User: What is the target, and where is its binding site?

Expert: It is the Rep protein of Acinetobacter soli, possibly just one domain. The site centres on an exposed strand, flanked by helices and loops. All structures and binding outcomes here are computed, not measured.

User: The target sequence is ERFPTHRWVFLTLTVKNPPVTELRDTLKHMNDSWKRLIETKRFKSGVAGFIRKTEVTRGNDGDMMAHPHFHALLLVKPSYFKGQGYIKQGDWVEMWSKALRA

The starting minibinder, our first reference, is EKLSARIKLSENGLYVKMEYDSDEETQDMEMFLNKEARELFDGKSKSFIEDIEELVEKISENPEAFDSFFKKIIALIKKLQ

The predicted pose of the binder on its target:
């Protein structure tokens, strides 16, 4: 499977699996974190658009656990691949981690 | 109240937000195109915005189609590239 078709980056953004009783609060935290991520200078300068979907599956690390995550497709500007603003896979992970640290 | 959809079209871009919230599940989807990207897709397809609006309307009437909306939007965008 090709990563990604021309000018697209696919991301799966996760958090530590919460118990289902904490799911709603966890989803709120993820949404707040996403808002922080998309408002960063680095994100705005490199990303021309996105589509993001929330998905919740059953957690595999215990009974009554949830696995909330975002599936995101990012439209990355062409000029970003030539400059110091290029965003690598590990950079996306770090940017998400920073946004989560509310 | 369980399902809401919002489209904002302006010279600054396209924004779509859809939320489905029930006692048993929460789903949402968010889409944004900045001005440059929106103009790019509008230039490649005169019906691009109309196609997006139609997809949003279908989801508003049938929340179980939420996953297929995501896939259909991706397919529409890939078609225009």

How do they meet?

Expert: The binder's third strand pairs with the target's backbone between A48 and T54, while its third helix lies against target W8, I51, K53 and L73.

User: Is D28E+F32M+A37D+F70Y predicted to be a poorer binder than the reference?

Expert: Yes, far poorer. No reliable pose emerges. In the reference, binder D28 and F32 pair with target T54 and F50, A37 grazes target A48 and L75, and binder F70 rests on target I51 and K53. A charge at 37 may suit those nonpolar neighbours badly, but no edit is isolated.

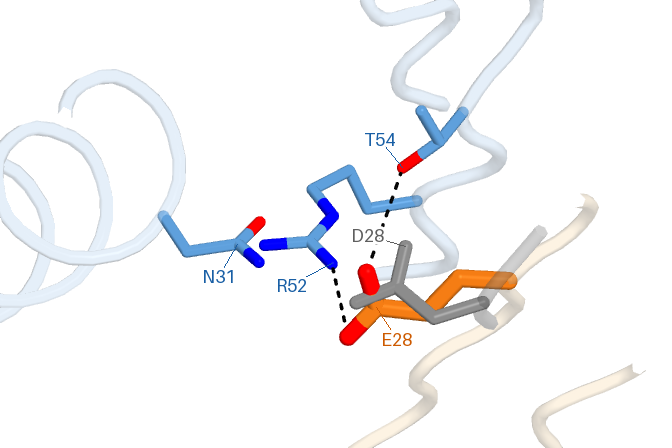
D28E near target N31, R52 and T54, with the old side chain gray, the new one orange and target residues blue. Dashes in these pictures mark polar contacts in a single prediction; the discussion ignores those that don't recur across predictions.

User: Should T26A+E36Q+I73L+Q81S go into affinity maturation?

Expert: No; it seems to undermine predicted binding severely, leaving the pose uncertain. Binder E36 only skims target K77, but T26 touches target L27, I73 meets target I51, and Q81 hydrogen-bonds to target H6 and W8. Shortening 26 and 81 might sacrifice contact.

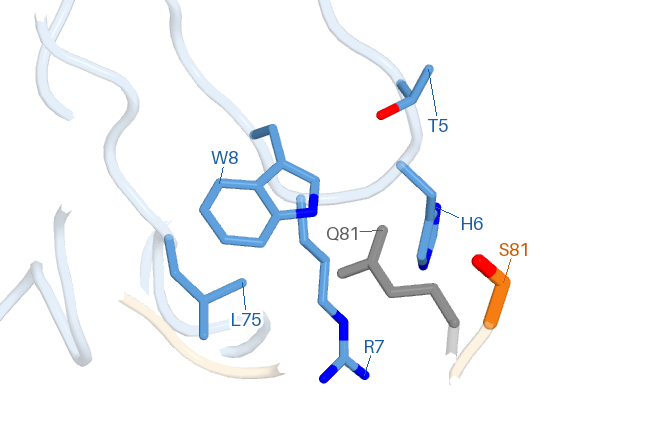
Q81S, laid onto the reference pose, near target H6, W8 and L75.

User: In the model, does D28Q+E36Y tighten or loosen the complex?

Expert: It loosens it greatly, and no dependable pose remains. Neutral glutamine cannot keep binder D28's salt bridge to target R52, a plausible cause, though the tyrosine in the first helix may contribute.

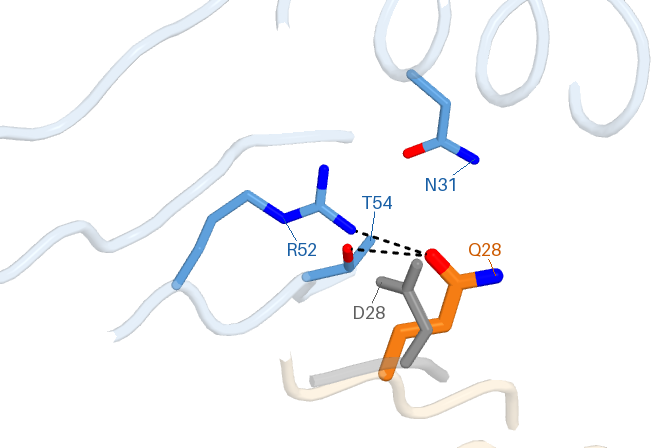
D28Q beside target N31, R52 and T54.

User: Does K78M lose predicted affinity?

Expert: No, it is about preserved. This third-helix lysine has no lasting contact. Methionine reaches target W8, apparently without benefit, so the reference stays.

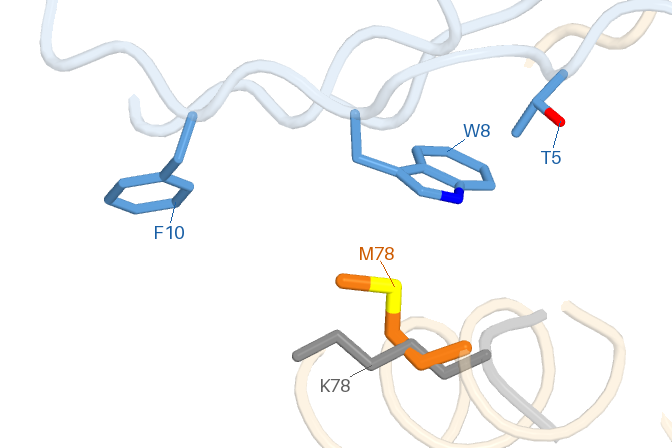
K78M beside target T5, W8 and F10.

User: Is M29V+L33S a poorer binder in the model?

Expert: Yes, much poorer, with no trustworthy pose. On the pairing strand, binder M29 lies against target I51, and L33 brushes target A48 and G49. Both replacements shed nonpolar bulk, which could weaken the interface or the binder's own fold.

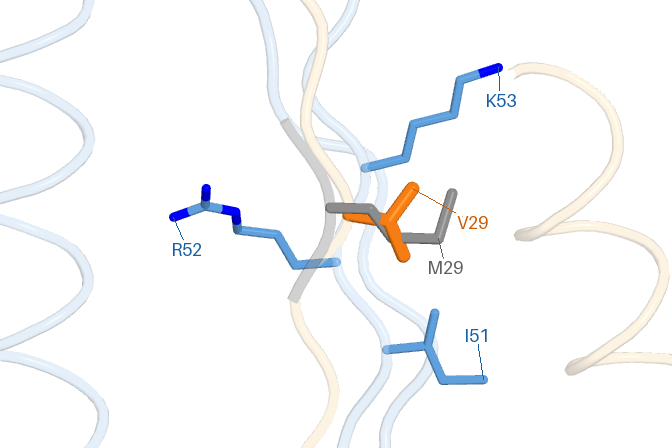
M29V beside target I51, R52 and K53.

User: Does K17S+D21E+M31L+F70M belong in the maturation round?

Expert: No; predicted binding falls sharply, and the binder finds no convincing placement. Serine removes a positive charge near target R52, seemingly a relief. However, the other edits alter binder D21's salt bridge to target R24 and the packing of binder M31 and F70 around target I51. The cause is unresolved.

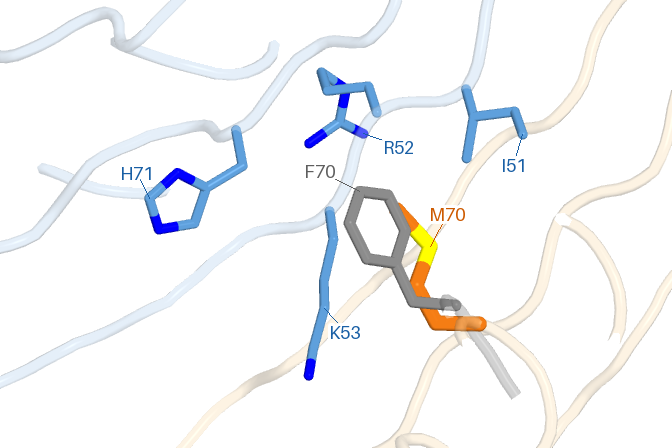
Binder F70M beside target I51, K53 and H71.

User: Does D21N+F32H+L33H+Q81Y tighten or loosen the modelled complex?

Expert: It loosens it drastically, leaving no credible pose. The binder gives up the charge facing target R24, two hydrophobic strand residues near target A48 to F50, and the glutamine bonded to target H6 and W8. Any of these could matter.

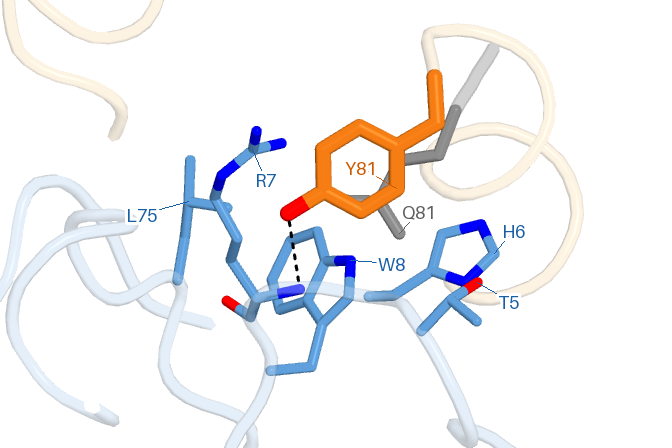
Q81Y beside target H6, W8 and L75.

User: Is M31L+F70Y+I74T+Q81N expected to lose affinity?

Expert: No, it stays about level, and the reference stands. Binder L31 and Y70 still meet target I51, and T74 still meets target L73. The shorter N81 keeps the hydrogen bond to target H6 but lets go of W8, so that contact looks dispensable here.

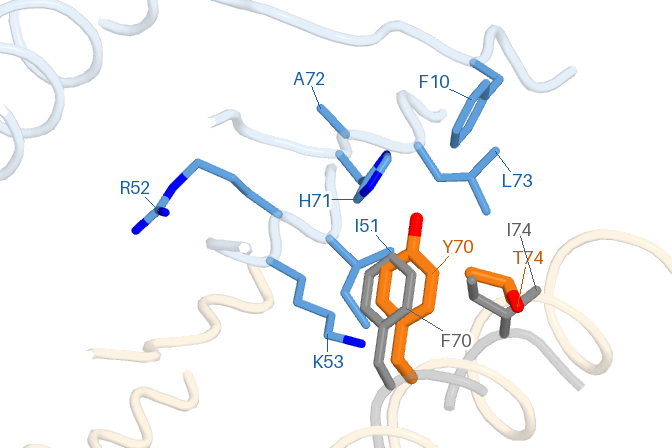
Binder F70Y+I74T near target I51, K53 and L73.

User: Is F32I predicted to bind more poorly?

Expert: Yes, more poorly. Isoleucine keeps the backbone bond and packing with target F50, and new contacts even appear at target A48 and H6. The contacts don't explain the loss; perhaps an aromatic ring fits F50 better.

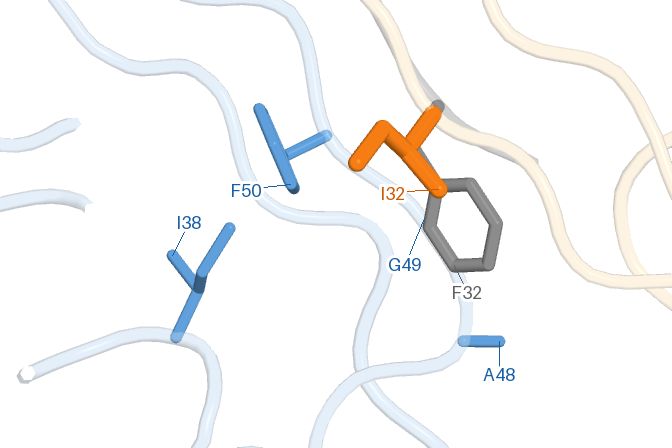
F32I beside target A48, G49 and F50.

User: Should M29I+I77F go into maturation?

Expert: Yes; it seems to boost predicted binding, and becomes the reference. Binder I29 adds target K53 to its contact with I51. In the third helix, position 77 trades target W8 for F50, I51, L73 and L75, a hydrophobic patch that plausibly suits a broad ring. Binder L80 replaces F41 against target L75. The two edits share the credit.

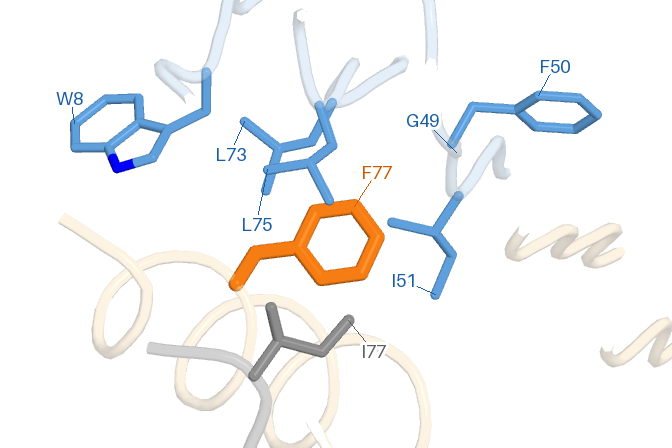
I77F among target W8, F50, I51, L73 and L75.

User: Does A37M tighten or loosen the computed complex?

Expert: It tightens it, and is carried forward. In the reference, this first-helix alanine rests only on target A48. Methionine also reaches target H6 and L75, while binder L40 leaves H6. The longer nonpolar chain probably fills spare room.

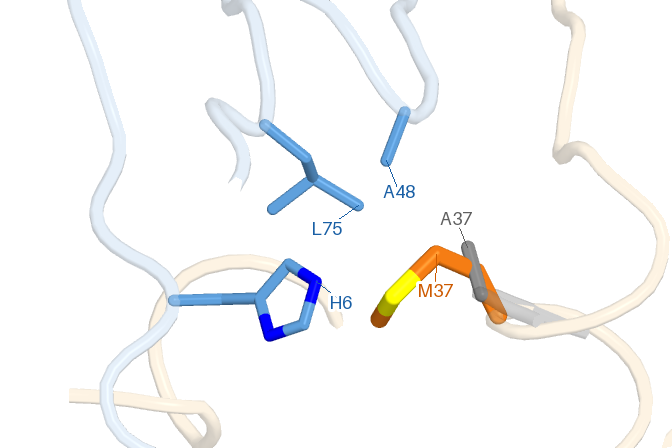
A37M beside target H6, A48 and L75.

User: Does F77K+K78L lose affinity in the model?

Expert: Yes, heavily, and the pose becomes unreliable. Lysine replaces the ring facing the target's hydrophobic patch, where burying a charge is likely costly. Binder K78, now touching target W8, changes too, so the blame is not isolated.

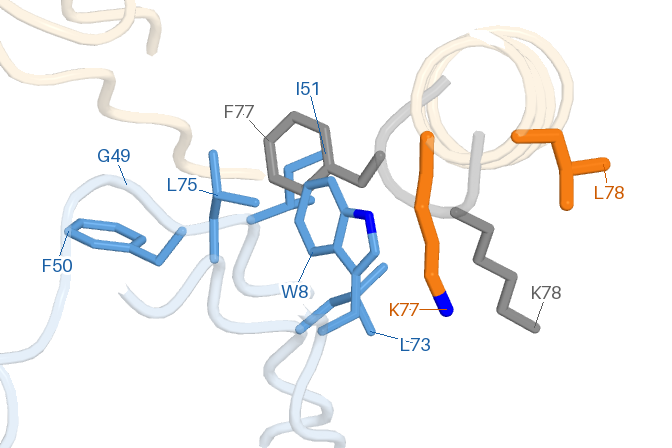
F77K+K78L near target W8, F50, I51 and L73.

User: Is T26I+D28E+F70Y+L80V a poorer binder by prediction?

Expert: No, a better one, and it becomes the reference. Binder I26 touches target R24 as well as L27. E28 keeps the salt bridge to target R52 and the bonds to T54, and its extra length reaches N31. Binder Y70 retains target I51 and K53 but drops R52 and H71, while V80 adds target H6 to F3 and L75. D28E and F70Y also appear in the first design, so an edit's company evidently matters.

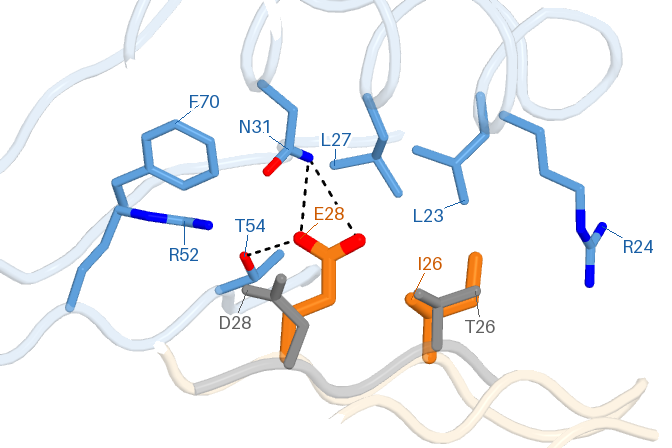
D28E+T26I near target R24, L27, N31, R52 and T54.

User: Is Q81N worth taking into maturation?

Expert: It is optional; predicted binding seems unaffected, so the reference stays. The binder's last residue now only grazes target T5, H6 and their neighbours, and asparagine does much the same. Binder K78 loses target W8 at no evident cost.

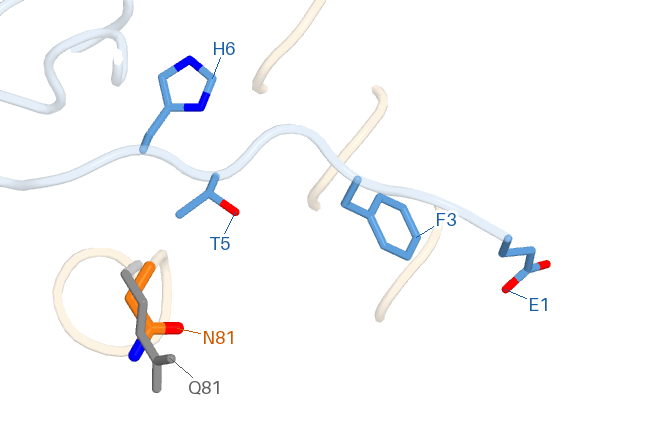
Q81N near target E1, F3, T5 and H6.

User: Does I73L tighten or loosen the predicted complex?

Expert: It loosens it. Leucine still meets target I51 from the third helix, but binder I29 loses target I51 and K53, and V80 loses target H6. The shifted branch may disturb the surrounding packing.

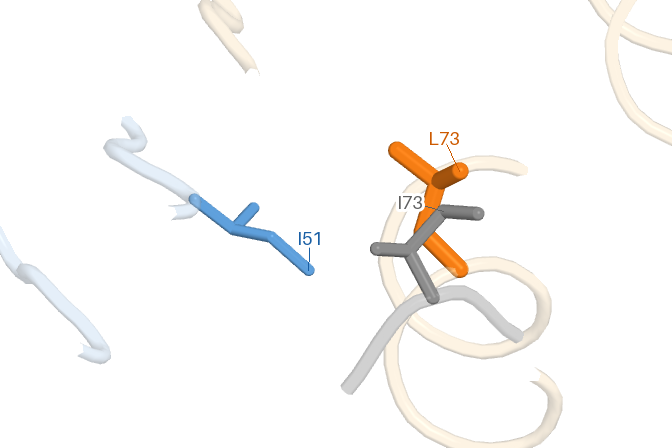
I73L beside target I51.

User: Is L40K+I73L+F77M+V80I predicted to lose affinity?

Expert: Yes, affinity drops. Binder K40 abandons target F3, M77 gains target W8 but loses L73 and L75, and I80 merely skims target L75. Binder L73 still touches target I51, though M31 no longer does. Hydrophobic coverage shrinks, but I73L is unfavorable even alone, so the others' share is unclear.

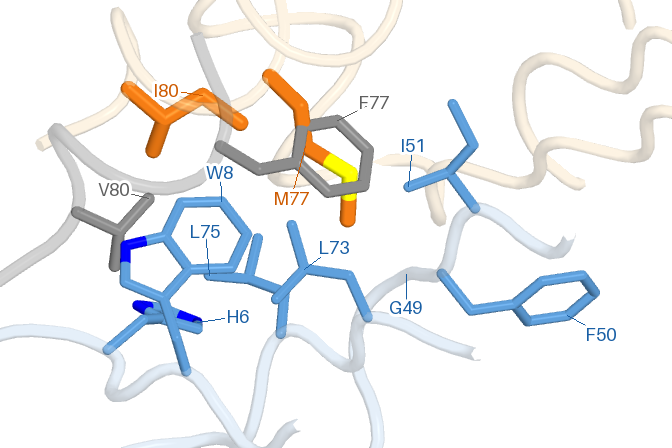
F77M+V80I near target W8, F50, I51, L73 and L75.

User: Is E28Q+M31L+L40R+K46P a poorer binder in the model?

Expert: Yes, poorer. Binder Q28 keeps its hydrogen bonds to target N31 and T54 but forfeits the salt bridge to R52. Binder L31 eases off target I51, R40 leaves target F3, and loop position 46 has no stable contact either way. Lost charge pairing and thinner packing may both contribute.

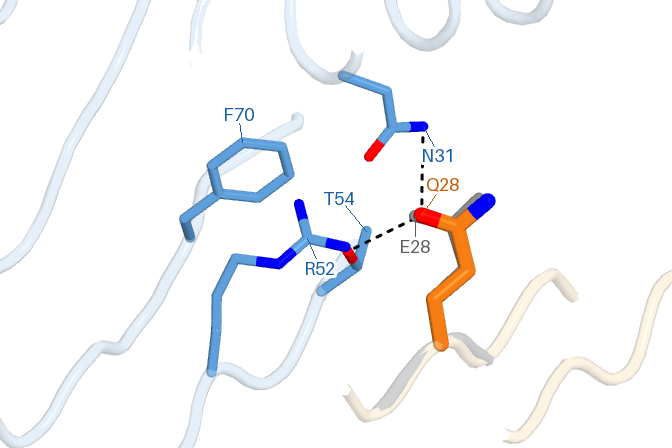
E28Q beside target N31, R52 and T54.

User: Which design is best overall?

Expert: The one carrying T26I+D28E+M29I+A37M+F70Y+I77F+L80V, predicted to bind far better than the start, with a confidently modelled interface.

Its sequence is EKLSARIKLSENGLYVKMEYDSDEEIQEIEMFLNKEMRELFDGKSKSFIEDIEELVEKISENPEAFDSFYKKIIALFKKVQ

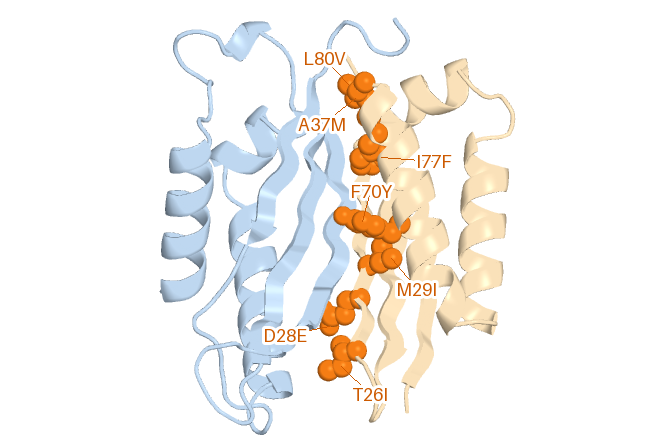
The whole final complex, with the target pale blue, the binder pale orange and side chains that differ from the start as orange spheres.

User: What does this target want from a binder?

Expert: The predictions favor a strand paired with target A48 to T54, with acids at binder 28 and 30 facing target R52, and phenylalanine at binder 32 against target F50. Acids at binder 21 and 67 meet target R24 and K53.

They also favor hydrophobic cover over target F50, I51, L73 and L75: isoleucine at binder 29 and 73, an aromatic at 70 and phenylalanine at 77. Methionine at binder 37 extends that cover toward target H6, with I26, L40 and V80 at the binder's margins. Binder 78 and 81 tolerate the single edits tried there.

The predictions argue against F32I and I73L, each unfavorable alone. Less certainly, since these come from combined edits, they discourage neutralizing binder 28 or placing charges at 37, 40 or 77.